Single swaps in a minibinder against a BclA C-terminal domain-containing protein

The target is a BclA C-terminal domain-containing protein from Eubacteriales, possibly one domain of the full protein.

Target sequence: MNTAVFTVNQPGIYYAAFHGTFAPVSNSAFPMGLSVYLQQNGAAVPGAGAQYTFQSASGMENLSFSQMIEITAVPAALQVTGSGGRFLYADVGLTIQRLGSAS

Starting binder sequence: SYYEERGFREGEDGSELPFSVVVDGVVVDYSVTFLEEKDGVNVYDIEFSYGDRSVTYRVETNDAEELERLIVEYAKKAVKELLA

Backbone model:
């Protein structure tokens, strides 16, 4: 089941861009590290992610990353995972642009 | 709360993040399917959902920034349709 997923049905070279707003839950232990990272069909895409460490419950950060990725097997499900503890998130999105054919 | 009014939701460690747009305080989830590139133009289906209802729009664009703007534009239309 692929809820909240960006599905790609054509092989190619893609530019992927992620954005989202993040904050710690109020009862977190600090410092609290958060990683967000791109997965392709459930496997992490090396280098495609962002990290931030919250020092207090009042923190709020916009995280973004971009990455050129090669997609050779389709359909490809692109999803973004957050890890490091419990967190708050809003305005999460992923967009992609096909740059051309894979070799 | 302040966070809930801005559309914040809680994520557990290791959870996948749903894509969403907030329209007038309503959080609408969406998913995108890149169907094909045809004559230099990308064709996408954007499915918006709220509760157990959903609606899908087909858009054509070859610019990622325009796709992001179209997602926001269609989210506004989707809210009217899904909450009607």
């Amino acid at each position: 089941m692929n809820t909240a997923v960006f599905t790609v049905n054509q092989p190619g070279i893609y530019y992927a861009a992620f954005h989202g707003t993040f904050a710690p839950v109020s009862n977190s232990a600090f410092p609290m590290g958060l990683s967000v990272y791109l997965q392709q069909n459930g496997a992490a895409v090396p280098g495609a992610g962002a990290q931030y460490t919250f020092q207090s419950a009042s923190g709020m950060e916009n995280l973004s990353f971009s990455q050129m990725i090669e997609i050779t097997a389709v359909p490809a499900a692109l999803q973004v995972t957050g890890s490091g503890g419990r967190f708050l998130y809003a305005d999460v999105g992923l967009t992609i642009q096909r740059l051309g054919s894979a070799s | 709360s302040y966070y809930e009014e801005r559309g914040f939701r809680e994520g557990e460690d290791g959870s996948e993040l749903p894509f969403s747009v907030v329209v007038d305080g309503v959080v609408v989830d969406y998913s995108v399917t890149f169907l094909e590139e045809k004559d230099g133009v990308n064709v996408y289906d954007i499915e918006f959902s709220y509760g157990d209802r959903s609606v899908t729009y087909r858009v054509e664009t070859n610019d990622a920034e325009e796709l992001e703007r179209l997602i926001v534009e269609y989210a506004k239309k989707a809210v009217k349709e899904l909450l009607a």

All structures here are computed rather than measured, so every effect on binding is a prediction.

The first candidate carries D13N, and its predicted affinity is about the same as that of the starting design. In a binder loop, D13 hydrogen-bonds to the backbone of target G84 and G85. N13 keeps the G84 bond, gives up G85 and touches target S83, which suggests that the negative charge is dispensable. The starting design remains the reference, the best design so far.

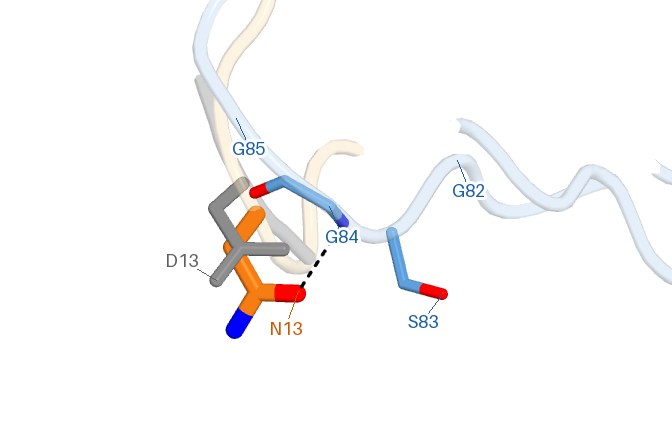
D13N is shown beside target G82, S83, G84 and G85, with the old side chain in gray, the new one in orange and target residues in blue. Each close-up shows one of several predicted models, with close polar atoms joined by dashes; the discussion ignores those that don't recur across predictions.

With E16T, predicted affinity is much higher. This position in the binder's second strand rests against target Q79 before and after the swap, and elsewhere binder L67 loses its contact with target F6, so the contacts do not explain the gain. Threonine branches close to the backbone and favors extended strands, and it may steady this segment beside the target strand. E16T is carried forward in the new reference.

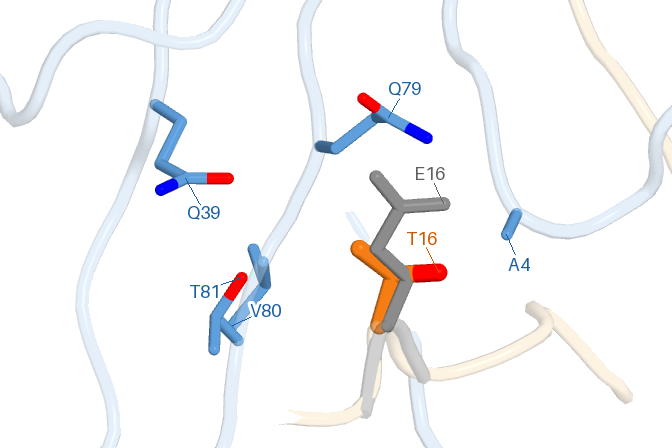
E16T is shown with target A4, Q39, Q79, V80 and T81.

A64V leaves predicted affinity essentially unchanged. In the binder's second helix, A64 only grazes target T95, I96 and Q97. Valine makes firmer contact with Q97, but binder E68 loses its hydrogen bond to target H19. The extra bulk appears to bring no net benefit, and alanine stays.

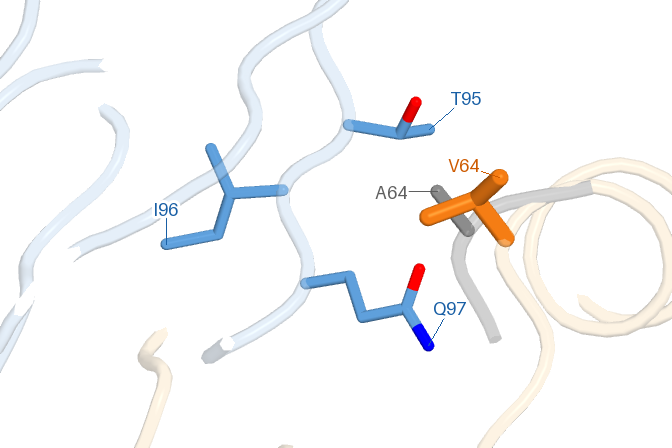
A64V is shown with target T95, I96 and Q97.

Predicted affinity is much lower for F19M. The F19 ring projects from a binder loop to lie against target A4, V5, F6, V92, G93 and L94, while its backbone bonds to target T3. Methionine retains only V5, G93 and L94. A narrow, flexible chain probably cannot fill this hydrophobic site between target strands as a flat ring does, and the swap is dropped.

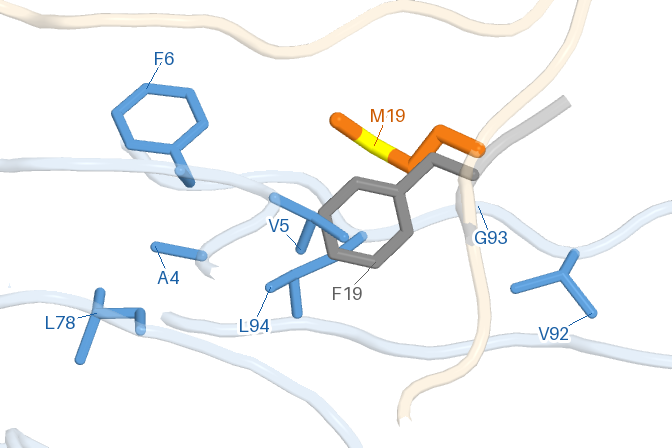
F19M is shown with target A4, V5, F6, L78, V92, G93 and L94.

The R9K candidate has much lower predicted affinity. In the binder's first strand, both arginine and lysine pair with the backbone of target Y89 and lie against that residue. Elsewhere, binder D13 loses its bond to target G85 and binder F34 its contact with target Q10, but each loss has already appeared in a neutral candidate. The contacts therefore leave the drop unexplained, though positive charge alone seems insufficient. R9 is retained.

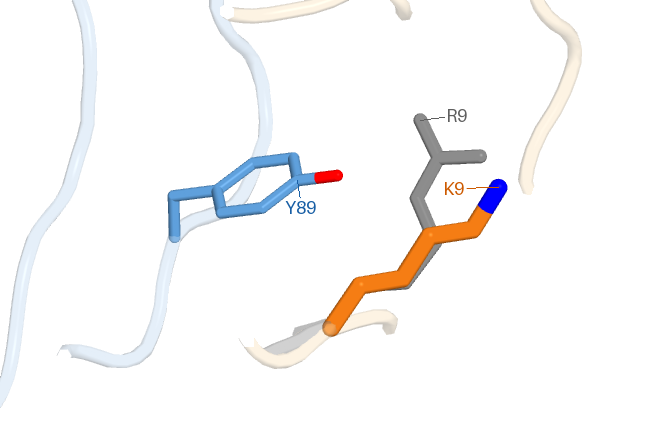
R9K is shown with target Y89.

Swapping in methionine with L17M makes predicted affinity much lower. Binder L17 sits in a loop, surrounded by target F22, V80, F87, Y89 and V92, and bonds to the V80 backbone. M17 keeps all of these and also reaches target V36 and T81. Wider contact is thus no guarantee of a better fit; compact, branched leucine may match this hydrophobic pocket with less strain. The reference keeps L17.

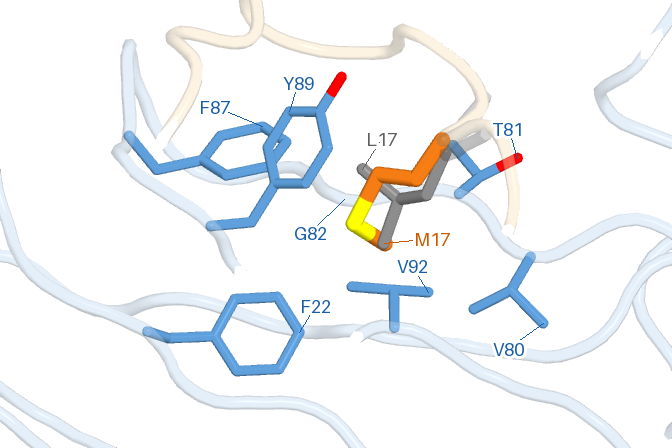
L17M is shown with target F22, V80, T81, G82, F87, Y89 and V92.

For S20T, predicted affinity is much lower than for the reference. S20, in the binder's third strand, pairs with the backbone of target V92. Threonine preserves that pairing and adds a hydrogen bond to the backbone of target D91, yet nearby binder P18 loses contact with target T3. The added methyl group may crowd the neighboring loop, although the local contacts show no clear cause. Serine stays.

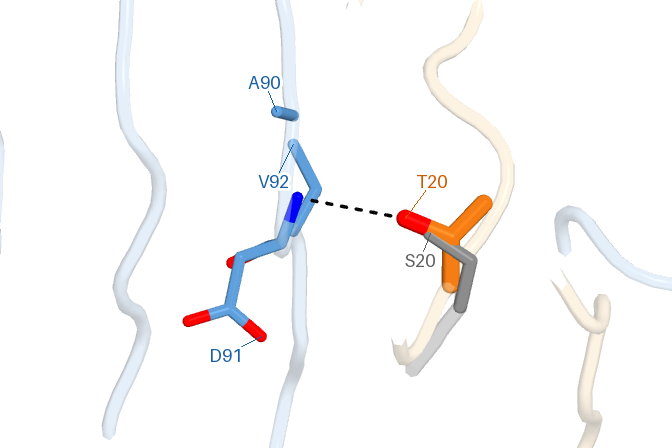
S20T is shown with target A90, D91 and V92.

F34D produces no clear change in predicted affinity. In the binder's fourth strand, F34 lies against target V8, Q10, Y14, I96 and R98. Aspartate gives up those contacts but preserves the backbone hydrogen bonds to target T7 and N9, and binder V32 gains one to target V5. Strand pairing seems to matter more here than the ring does. With no gain to carry forward, F34 remains.

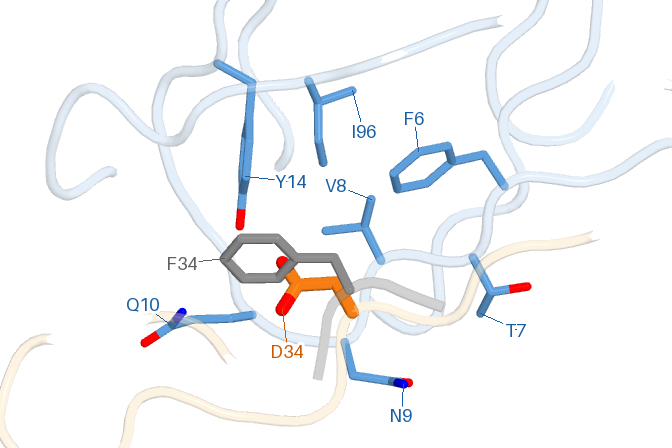
F34D is shown with target F6, T7, V8, N9, Q10, Y14 and I96.

The next candidate, F19K, has much lower predicted affinity. Lysine still touches target V92, G93 and L94, and it forms new hydrogen bonds to the backbone of target T3 and V5, but the ring's contacts with A4 and F6 disappear. These polar bonds probably cannot repay the loss of the ring and the cost of placing a charge in a hydrophobic site. The swap is discarded.

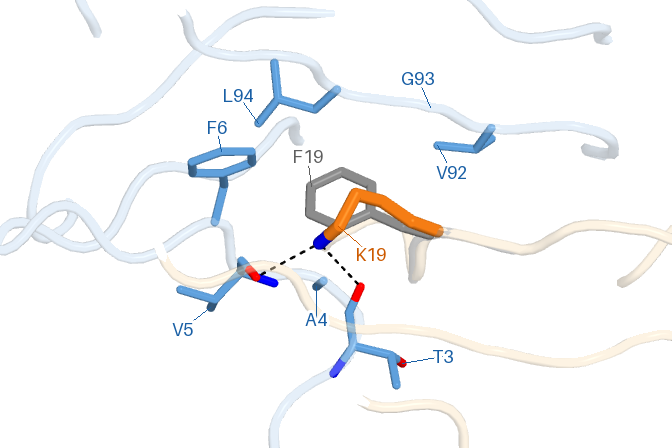
F19K is shown with target T3, A4, V5, F6, V92, G93 and L94.

With F19L, predicted affinity is again much lower. Of the target residues that phenylalanine touches, leucine keeps only G93 and L94, and neighboring binder S20 loses its backbone pairing with target V92. Since leucine, methionine and lysine all fall short, the site appears to need the size and flat shape of the ring as well as its hydrophobicity. F19 stays in the reference.

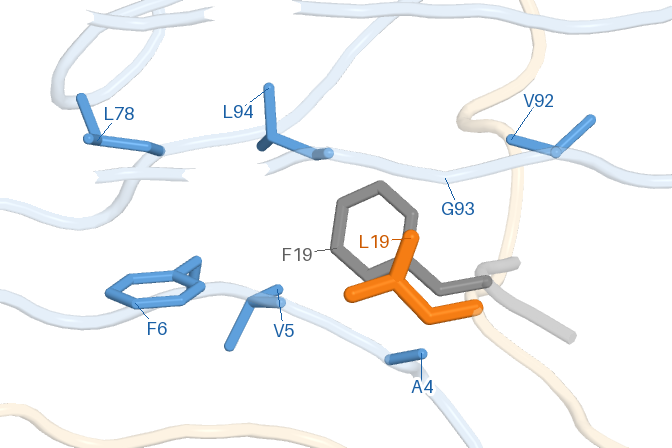
F19L is shown with target A4, V5, F6, L78, V92, G93 and L94.

E68N gives higher predicted affinity. From the binder's second helix, E68 touches and hydrogen-bonds to target H19, whereas the shorter, neutral asparagine rests against target T95. Binder A64 also gains contact with target I96, and binder S31 forms bonds to the backbone of target N2 and V5. The helix may settle better against the target strand, outweighing the lost H19 bond. The reference now carries E16T and E68N.

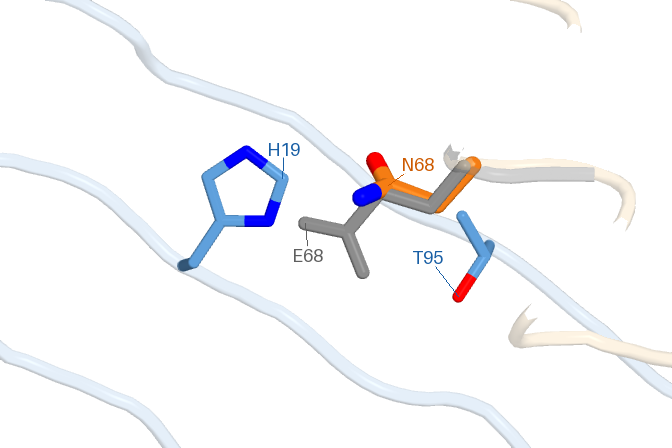
E68N is shown with target H19 and T95.

When F19M is tried on this updated reference, predicted affinity is much lower. Methionine now touches only target A4, leaving the rest of the ring's site, and binder S20 loses its bond to target V92. The same side chain has adopted different contacts in the two backgrounds, consistent with a loose fit. Phenylalanine is kept.

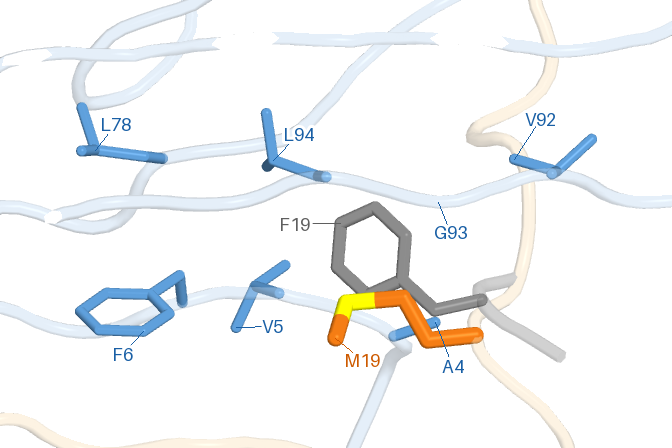
F19M in the E68N background is shown with target A4, V5, F6, L78, V92, G93 and L94.

The Y44E candidate is predicted to have much lower affinity. Y44, in the binder's fifth strand, lies against target F6 and I96, while glutamate makes no lasting contact with the target. A charged carboxylate is a poor partner for these nonpolar residues, and losing the ring probably leaves the patch uncovered. The swap is not adopted.

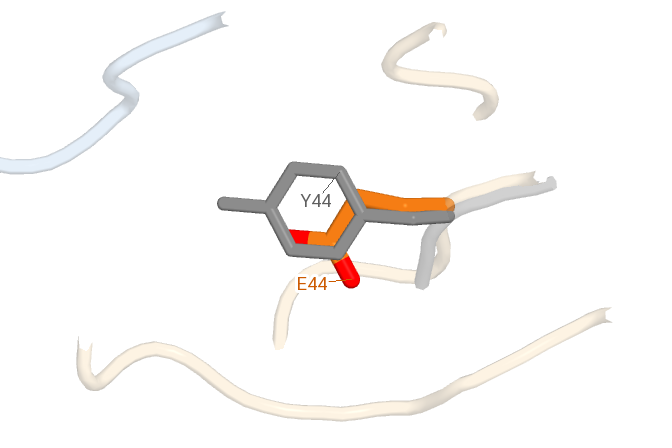
Y44E is shown with the old binder laid onto the new pose, with no target residue close enough to be drawn.

Predicted affinity is higher with N42Q. Also in the binder's fifth strand, N42 only just reaches target R98. Glutamine has the same amide group on a chain one carbon longer, and it both lies against R98 and hydrogen-bonds to its backbone. No other contact changes, so the added reach is the likely source of the gain. N42Q joins E16T and E68N in the reference.

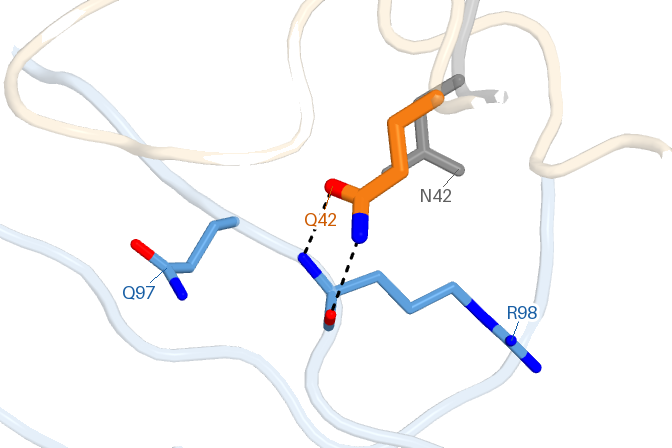
N42Q is shown with target Q97 and R98.

For Y30W, predicted affinity is much lower. Y30, in the binder's fourth strand, has only glancing contact with target T3, V92, G93 and L94. With tryptophan, the complex has no reliably predicted arrangement, so new contacts cannot be assigned. The larger ring might crowd the site occupied by binder F19 or disturb the binder's own fold, but either explanation is tentative. Y30 is retained.

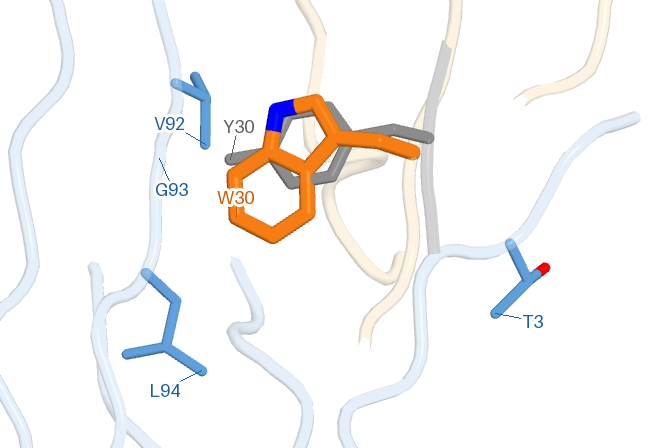
Y30W is shown with target T3, V92, G93 and L94.

L67E results in lower predicted affinity. In the reference, L67 extends from the binder's second helix to target F6 and T95. Glutamate keeps T95 and adds a hydrogen bond to the backbone of target I96, but it loses F6. Binder Y44 also loses contact with F6, and binder Q42 no longer lies against target R98. A charge beside this hydrophobic patch probably unsettles its neighbors, and leucine stays.

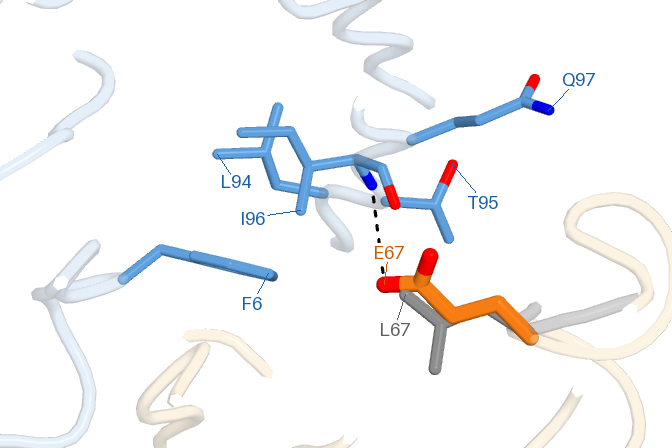
L67E is shown with target F6, L94, T95, I96 and Q97.

With G7A, predicted affinity is much lower. Glycine and alanine at this binder loop position both make only marginal contact with target Y89 and A90. The main loss is at binder Y3, in the first helix, which comes away from target A23, M60 and L88. Glycine permits backbone angles that alanine disfavors, so it may allow the turn that positions this helix. The reference keeps G7.

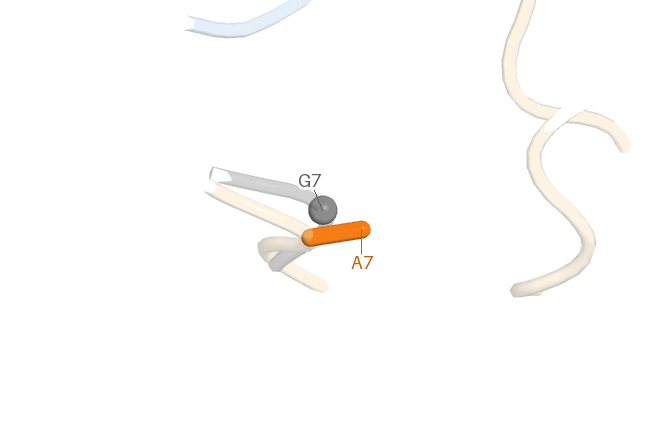
G7A is shown in close-up, with no target residue near enough to be drawn.

The best design overall combines E16T, E68N and N42Q. Its predicted affinity is much higher than that of the starting design, and its interface is modeled with confidence.

Final binder sequence: SYYEERGFREGEDGSTLPFSVVVDGVVVDYSVTFLEEKDGVQVYDIEFSYGDRSVTYRVETNDAEELNRLIVEYAKKAVKELLA

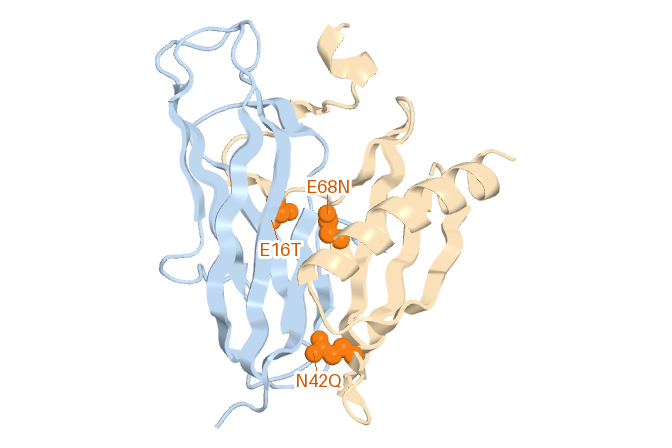
The whole final complex is shown with the target in pale blue, the binder in pale orange and the side chains that differ from the start as orange spheres.

For this target, the predictions favor a binder that pairs with exposed strand backbones and fills the hydrophobic sites between them. Binder R9 and G11 pair with target Y89 and F87, binder G14, S15 and L17 with target G82 and V80, binder S20 with target V92, and binder V32 and F34 with target T7 and N9. The favored hydrophobic side chains are phenylalanine at binder position 19 between target F6 and L94, leucine at 17 against target F22, V80 and F87, tyrosine at 44 against target F6 and I96, and leucine at 67 beside target F6. Binder Y3 and F8 cover target M60 and L88, and binder E10 forms a salt bridge with target R86, though none of these binder residues is tested directly.

Around these anchors, the predictions favor neutral polar side chains of suitable length: threonine at binder position 16 beside target Q79, glutamine at 42 reaching target R98, and asparagine at 68 beside target T95. Binder positions 13, 34 and 64 tolerate the swaps tried. The predictions disfavor charge at 19, 44 or 67, methionine at 17 or 19, leucine at 19, extra bulk at 7, 20 or 30, and lysine in place of R9, even where the swap adds a contact or a hydrogen bond.